The target is a DUF2188 domain-containing protein from Rhodanobacter.

Target sequence: MEIFYIPLNADAKHGWTIPIPRDGEKQFATRLEALAFARKLAQEESSIKRENNYLCVEGGDRRWRLFTADLMPVAE

Starting minibinder sequence: SEEELIKEIIRIVDGITTFVEVIAEANGLPPEAEEEILEIWSNILKGKYKEALDRIEKILEKYKKKVDEEIAKVIEKRIKLVKKVKKKL

Modelled complex:
């Protein structure tokens, strides 16, 4: 099971960093780009390993919210 | 039950408004999105769930146009979900 974390604020030097399972990482200038990339990774990992993989997104209220690869909110 | 439907609506609104924040941020629209999101939650707090879902549908149509095709398809699925949930009200 992989969880891709997308924080509200970028790192000053690196922006938003998304780890790639088994293969390093990739950095993005916007949260939307990071989210789009992480969604594709979560979708691909779910197909390959037949498991659920998620995105965890920090909102403006600083609460973290869990989403499926299809960006459906997960019940709390 | 009615309680379960309301919980589902709140979960959907919470997830979608978070999404809209991310899209608006990338498009230089955070103040506009903030106002739109506040109106949605105002309706929820007043128990005006149909009105909140109507606003969510409108916002999703707007922000669908500001993303690439892959994300737009996900947004379209959310629009369909919102319409389905509205019918239960």
């Amino acid at each position: 099971m992989e969880i891709f974390y997308i924080p509200l604020n970028a790192d000053a030097k690196h922006g938003w960093t998304i780890p790639i399972p088994r293969d390093g990482e990739k950095q993005f200038a916007t949260r939307l780009e990071a989210l789009a990339f992480a969604r594709k990774l979560a979708q691909e990992e779910s197909s390959i390993k037949r498991e659920n993989n998620y995105l965890c997104v920090e909102g403006g209220d600083r609460r973290w919210r869990l989403f499926t690869a299809d960006l459906m909110p997960v019940a709390e | 039950s009615e309680e379960e439907l309301i919980k589902e609506i709140i979960r959907i609104v919470d997830g979608i408004t978070t999404f809209v924040e991310v899209i608006a941020e990338a498009n230089g629209l955070p103040p506009e999105a903030e106002e739109e999101i506040l109106e949605i939650w105002s309706n929820i707090l007043k128990g005006k769930y149909k009105e909140a879902l109507d606003r969510i549908e409108k916002i999703l149509e707007k922000y669908k146009k500001k993303v690439d095709e892959e994300i737009a398809k996900v947004i379209e699925k959310r629009i369909k979900l919102v319409k389905k949930v509205k019918k239960k009200l």

Every structure and effect on binding described here is a computer prediction, not a measurement.

Does changing the binder's Gly15 to Thr and Arg78 to Asn reduce binding to the target? No, predicted binding increases, and this design becomes the incumbent, the best so far. In helix 1, Gly15 only grazes the target's Phe67 and Pro73, whereas threonine has a side chain to rest on both. In helix 4, Asn78 trades arginine's salt bridge and backbone hydrogen bond with target Asp70 for a hydrogen bond to the backbone of target Leu71, while staying against Met72. The binder's Ile12 and Ile16 also settle onto target Pro73, and its Arg11 moves to the backbone of target Val74. Either mutation, or both, could account for the gain.

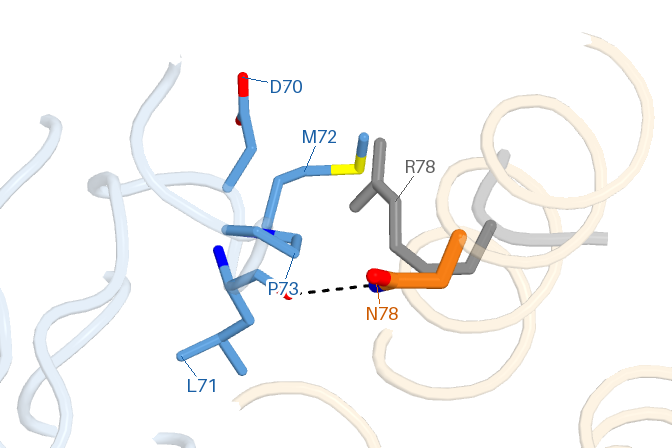
Arg78 to Asn, with the old side chain in gray, the new one in orange, and target Asp70, Leu71, Met72 and Pro73 in blue. These views use one predicted model apiece and draw its polar contacts as dashes; the description keeps to bonds found in a majority of the models.

Does Thr15 to Ile disrupt the binder's association with the target? Yes, modelled association is severely disrupted, so Thr15 stays. Isoleucine still meets target Phe67 and Pro73 and also reaches Arg65, but the binder's Ile12 and Ile16 come off that proline and its Phe19 leaves target Phe67. The larger side chain probably props the surfaces apart at its neighbors' expense.

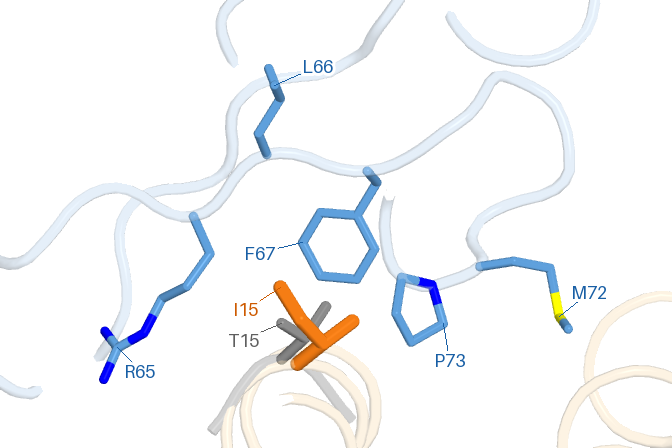
Thr15 to Ile beside target Arg65, Phe67 and Pro73.

If the Ile12 to Tyr variant were made, would it lose grip on the target? Yes, its grip is expected to loosen greatly. Tyrosine lies against target Pro73 as isoleucine does, but the binder's Ile16 and Leu81 lose that proline, and its Asn78 loses the hydrogen bond to target Leu71. A bulky ring seems to crowd a spot that both helices share.

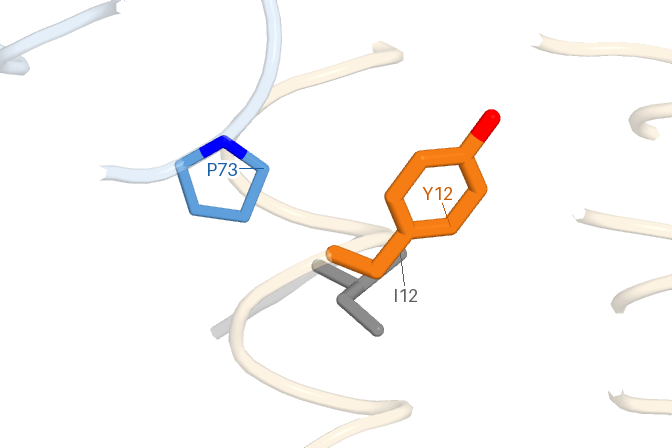
Ile12 to Tyr next to target Pro73.

Do Asp14 to Glu and Glu25 to Asp make this binder stickier to the target? No, it is predicted to be less sticky. Both helix 1 mutations keep the charge but alter its reach. The longer Glu14 still touches target Arg65 but forfeits the salt bridges to Arg63 and Arg65, while the shorter Asp25 keeps the salt bridge to target Arg31 but no longer lies against it. The binder's Thr18 also lets go of target Arg65. Length appears to matter, though this trial cannot say at which position.

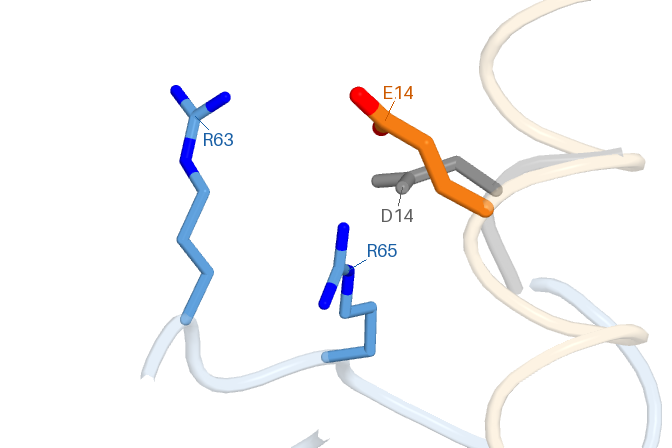
Asp14 to Glu with target Arg63 and Arg65.

Does the binder mutation Glu25 to Trp compromise binding relative to the incumbent? Yes, computed binding falls steeply. Glutamate rests against target Arg31 and pairs with its positive charge. The variant cannot be placed reliably on the target, so its contacts are unknown, but the lost salt bridge and the added bulk are both plausible causes.

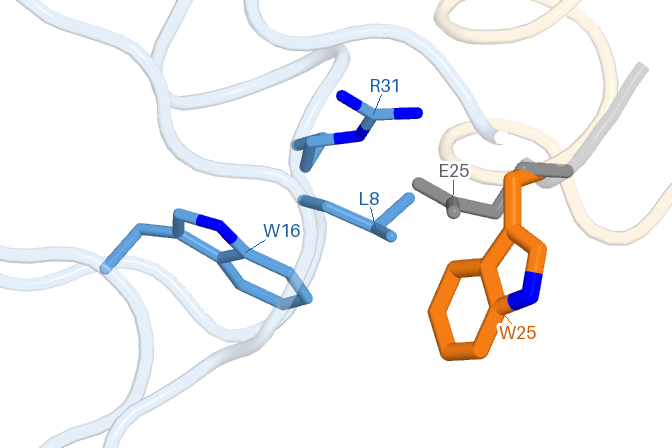
Glu25 to Trp, laid onto the earlier design's pose, near target Leu8, Trp16 and Arg31.

Does changing the binder's Arg11 to Met and Asp14 to Ser reduce binding? Yes, predicted binding drops. Methionine leans on target Pro73 in place of arginine's hydrogen bond to the Val74 backbone. Serine offers target Arg65 a hydrogen bond where aspartate forms salt bridges with Arg63 and Arg65, and the binder's Thr18 stops resting against target Arg65. Polar attachment along helix 1 seems to be thinned, but neither mutation can be blamed alone.

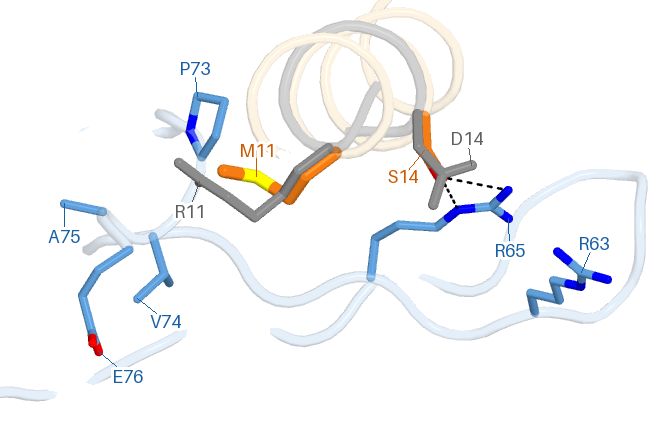
Arg11 to Met and Asp14 to Ser with target Arg63, Arg65 and Pro73 through Glu76.

Do Glu21 to His and Glu70 to Leu disrupt the binder's association with the target? Yes, the predicted disruption is large, and no trustworthy bound arrangement emerges. In the incumbent, Glu21 in helix 1 hydrogen bonds to the backbone of target Gly60, and Glu70 in helix 4 forms salt bridges with target Arg39 and Lys40. Leucine cannot pair with those charges, which may contribute, although the two mutations are not separated here.

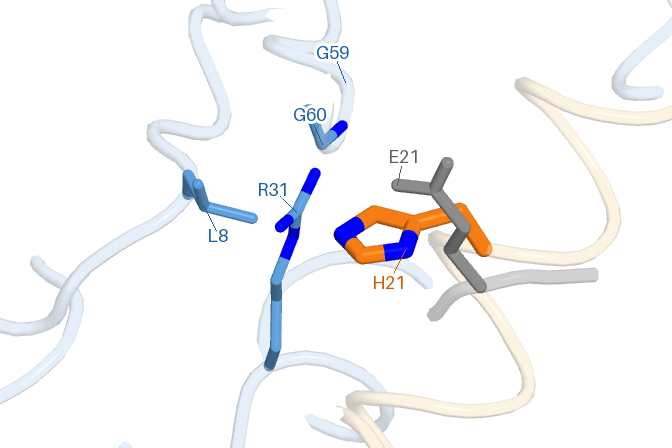
Glu21 to His near target Arg31, Gly59 and Gly60.

If the Val74 to Ser variant of the binder were made, would it lose grip? No, its grip is expected to tighten, and it becomes the incumbent, with Ser74 joining Thr15 and Asn78. Valine at this helix 4 position sits against target Arg39 and Leu71. Serine keeps the Leu71 contact and adds a hydrogen bond to the backbone of target Asp70, against which the binder's Lys77 now rests. A small polar side chain apparently suits this loop backbone well enough to outweigh the salt bridge lost between binder Glu70 and target Lys40.

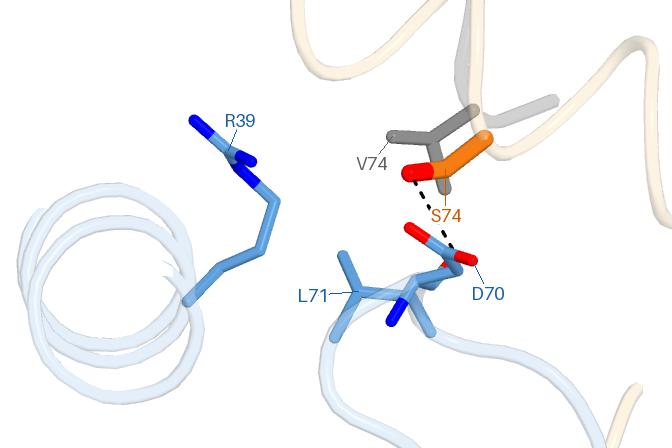
The binder's Val74 to Ser beside target Arg39, Asp70 and Leu71.

Does Phe19 to Trp make this binder stickier? No, it is modelled as far less sticky. From helix 1, phenylalanine nestles among the target's Leu35, Phe67 and Leu71. Tryptophan gains a hydrogen bond to the Leu71 backbone but loses Leu35, and the binder's Ile12 and Ile16 lift off target Pro73. The larger ring likely fits this hydrophobic patch too poorly for a new bond to compensate.

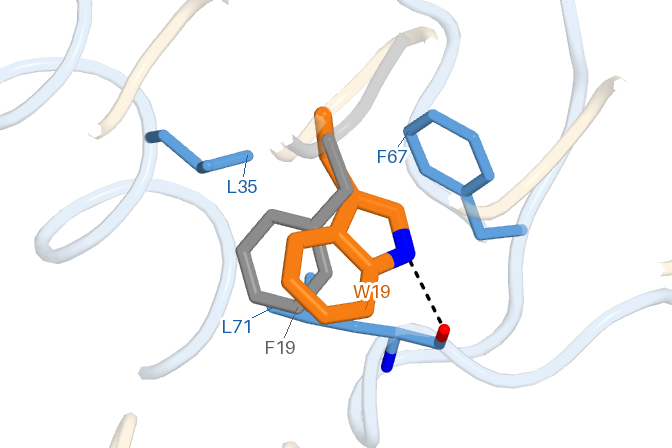
Phe19 to Trp among target Leu35, Phe67 and Leu71.

Does Leu81 to Arg, in the binder's helix 4, compromise binding relative to the incumbent? Yes, predicted binding suffers. Leucine covers both Met72 and Pro73 of the target, while arginine keeps only Met72. A compact hydrophobic side chain is probably a better partner for this nonpolar stretch of loop than a long, charged one.

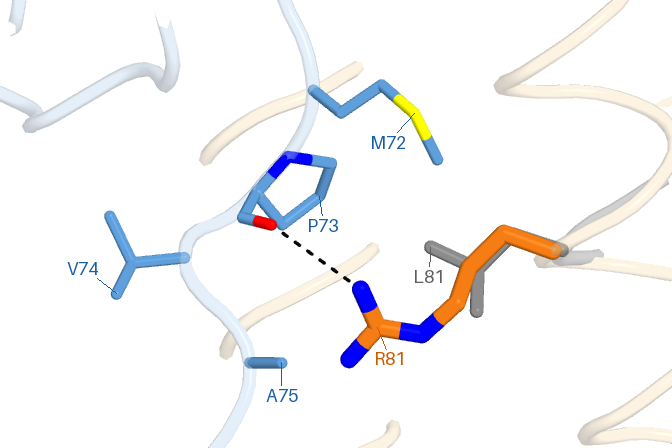
Leu81 to Arg alongside target Met72 through Ala75.

Does changing the binder's Glu21 to Met reduce binding? No, computed binding roughly holds, and with no clear gain the incumbent stays. The hydrogen bond to the backbone of target Gly60 disappears, methionine finds no lasting partner, and the binder's Glu25 no longer lies against target Arg31. The bond to Gly60 thus seems to contribute little.

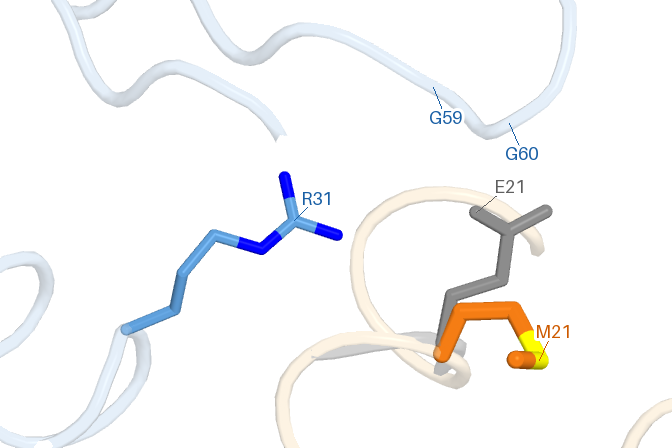
Glu21 to Met near target Arg31, Gly59 and Gly60.

Do Glu21 to Gln and Asn78 to Glu disrupt the binder's association with the target? Yes, predicted association is badly disrupted, leaving no dependable picture of the new contacts. The original residues hydrogen bond to the target backbone at Gly60 and Leu71, respectively. Since position 21 tolerates methionine, suspicion falls on Glu78, which lacks asparagine's hydrogen-bond donor and could be repelled by target Asp70. The trial does not isolate it, however.

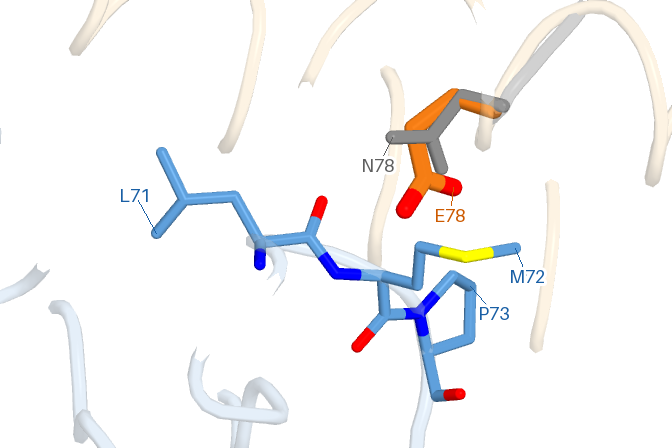
Asn78 to Glu, laid onto the earlier design's pose, with target Leu71, Met72 and Pro73.

Would a variant carrying just Asp14 to Ser lose grip on the target? No, its expected grip stays about the same, and the incumbent keeps Asp14. The salt bridges to target Arg63 and Arg65 give way to a hydrogen bond with Arg65, which the binder's Thr15 now touches too. Aspartate also sits near the like charge of target Asp61, so relief from that repulsion may offset the lost attraction.

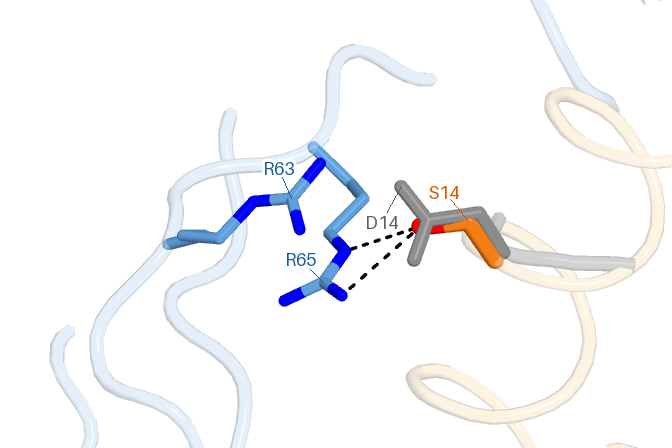
Asp14 to Ser with target Arg63 and Arg65.

Does Asn78 to Met make this binder stickier? No, the prediction is a less sticky binder. Asparagine bonds to the backbone of target Leu71 and rests on Met72, whereas methionine merely brushes these two and Phe67. The binder's Ile12 and Ile16 also lose target Pro73, and its Phe19 loses target Leu71. This suggests that the short amide helps seat the target loop against helix 1.

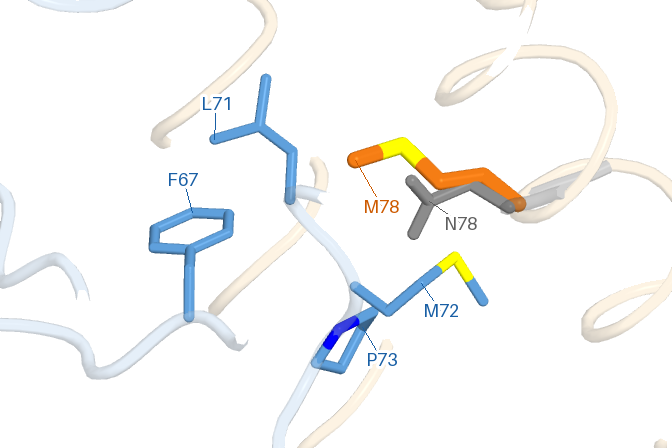
Asn78 to Met beside target Phe67, Leu71, Met72 and Pro73.

Does Ile23 to Trp, in the binder's helix 1, compromise binding relative to the incumbent? Yes, modelled binding is heavily compromised. Isoleucine only skims target Leu32, and the variant has no reliable placement, so the contacts do not explain the loss. Tryptophan may be too large for the space at the interface or within the binder's own fold.

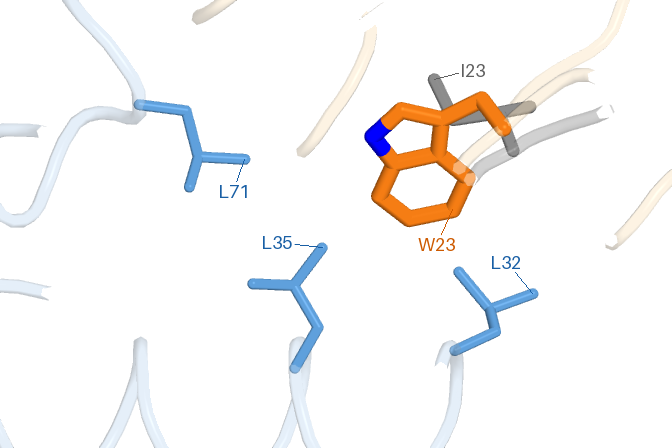
Ile23 to Trp near target Leu32, Leu35 and Leu71.

Does changing only the binder's Arg11 to Met reduce binding? No, predicted binding is about level, and the incumbent stands. Methionine swaps the hydrogen bond to the backbone of target Val74 for contact with Pro73, from which the binder's Ile12 and Ile16 withdraw. Met11 and Ser14 are therefore each tolerated alone, although together they fare worse. Small costs may add up, but the pair is tested without the binder's Ser74, so the comparison is imperfect.

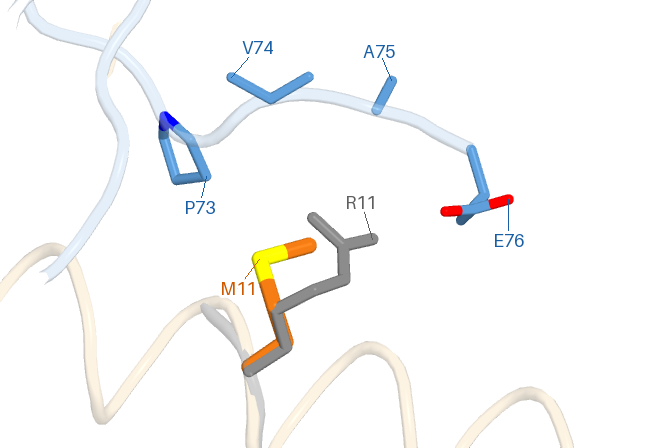
Arg11 to Met alongside target Pro73 through Glu76.

Do Arg11 to Phe and Ile12 to Val disrupt the binder's association with the target? No, computed association is essentially unaffected, and neither mutation is kept. Phenylalanine gives up the backbone hydrogen bond and lies across target Pro73 and Val74, while the shorter valine loses isoleucine's steady touch on Pro73. The effects could cancel, or both could be small.

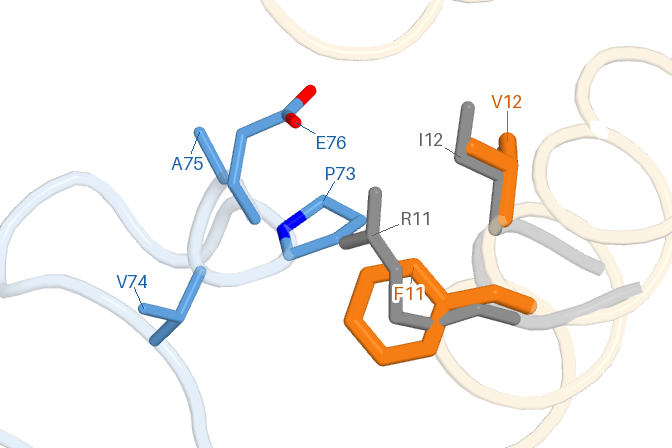
Arg11 to Phe and Ile12 to Val with target Pro73 through Glu76.

If Arg11 to Phe were made on its own, would the binder lose grip? No, its predicted grip is much the same, and Arg11 stays. The ring rests on target Pro73 in place of the hydrogen bond to target Val74. Because phenylalanine brings no clear gain alone, it is probably not masking a large cost from Val12 in the previous trial.

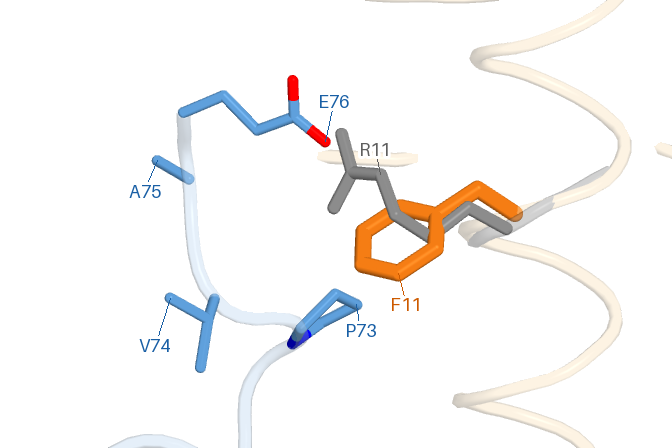
Arg11 to Phe next to target Pro73 through Glu76.

Does Phe19 to Glu make this binder stickier? No, it is predicted to be much less sticky, with no convincing bound structure. The mutation removes the ring that touches target Leu35, Phe67 and Leu71, and would put a charge in those oily surroundings. Taken with the tryptophan result, this suggests the site needs both hydrophobicity and a particular size.

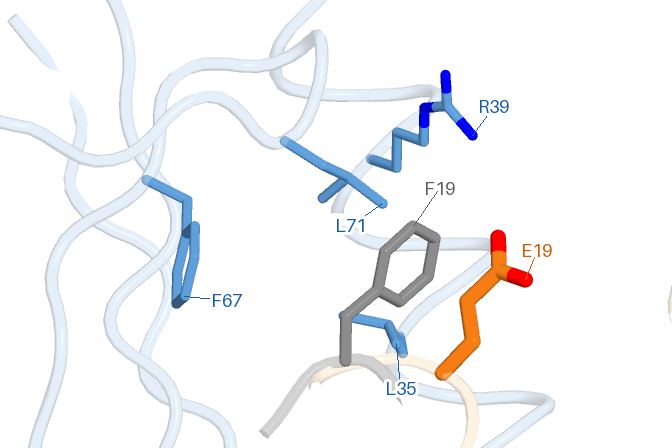
Phe19 to Glu among target Leu35, Arg39, Phe67 and Leu71.

Which design comes out best overall? The one carrying Gly15 to Thr, Val74 to Ser and Arg78 to Asn. It is predicted to bind far better than the starting design, and its interface is modelled with confidence.

Final sequence: SEEELIKEIIRIVDTITTFVEVIAEANGLPPEAEEEILEIWSNILKGKYKEALDRIEKILEKYKKKVDEEIAKSIEKNIKLVKKVKKKL

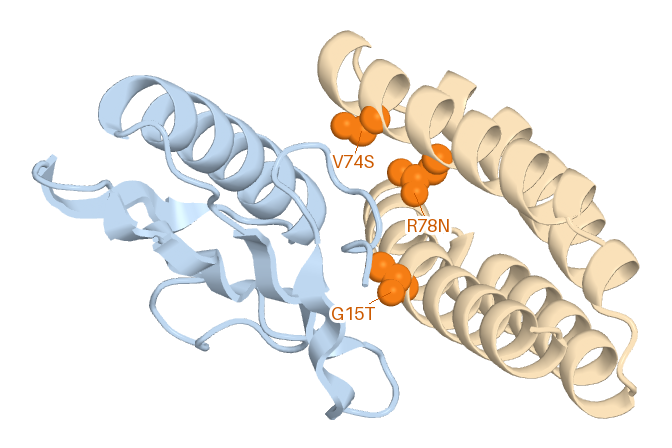
The whole final complex, with the target in pale blue, the binder in pale orange, and side chains that differ from the start as orange spheres.

What does this target want from a binder? Along helix 1, the predictions favor closely sized side chains: phenylalanine at 19 against target Leu35, Phe67 and Leu71, and a modest threonine at 15 that leaves room for the binder's Ile12 and Ile16 on target Pro73. Along helix 4, they favor small, neutral hydrogen-bonding residues, Ser74 and Asn78, facing the backbone of target Asp70 and Leu71, with a hydrophobic leucine at 81 over target Met72 and Pro73. They also support keeping the binder's Glu25 and Glu70 opposite target Arg31 and Arg39, though the evidence for Glu70 comes only from a paired mutation.

Binder positions 11, 14 and 21 are more forgiving of the single changes tried, but tolerated changes may not combine safely. The predictions favor avoiding extra bulk at 12, 15, 19, 23 and 25, charge at 19 and 81, and long side chains at 78. Above all, they favor a side chain that makes its own contact while leaving its neighbors seated on the target.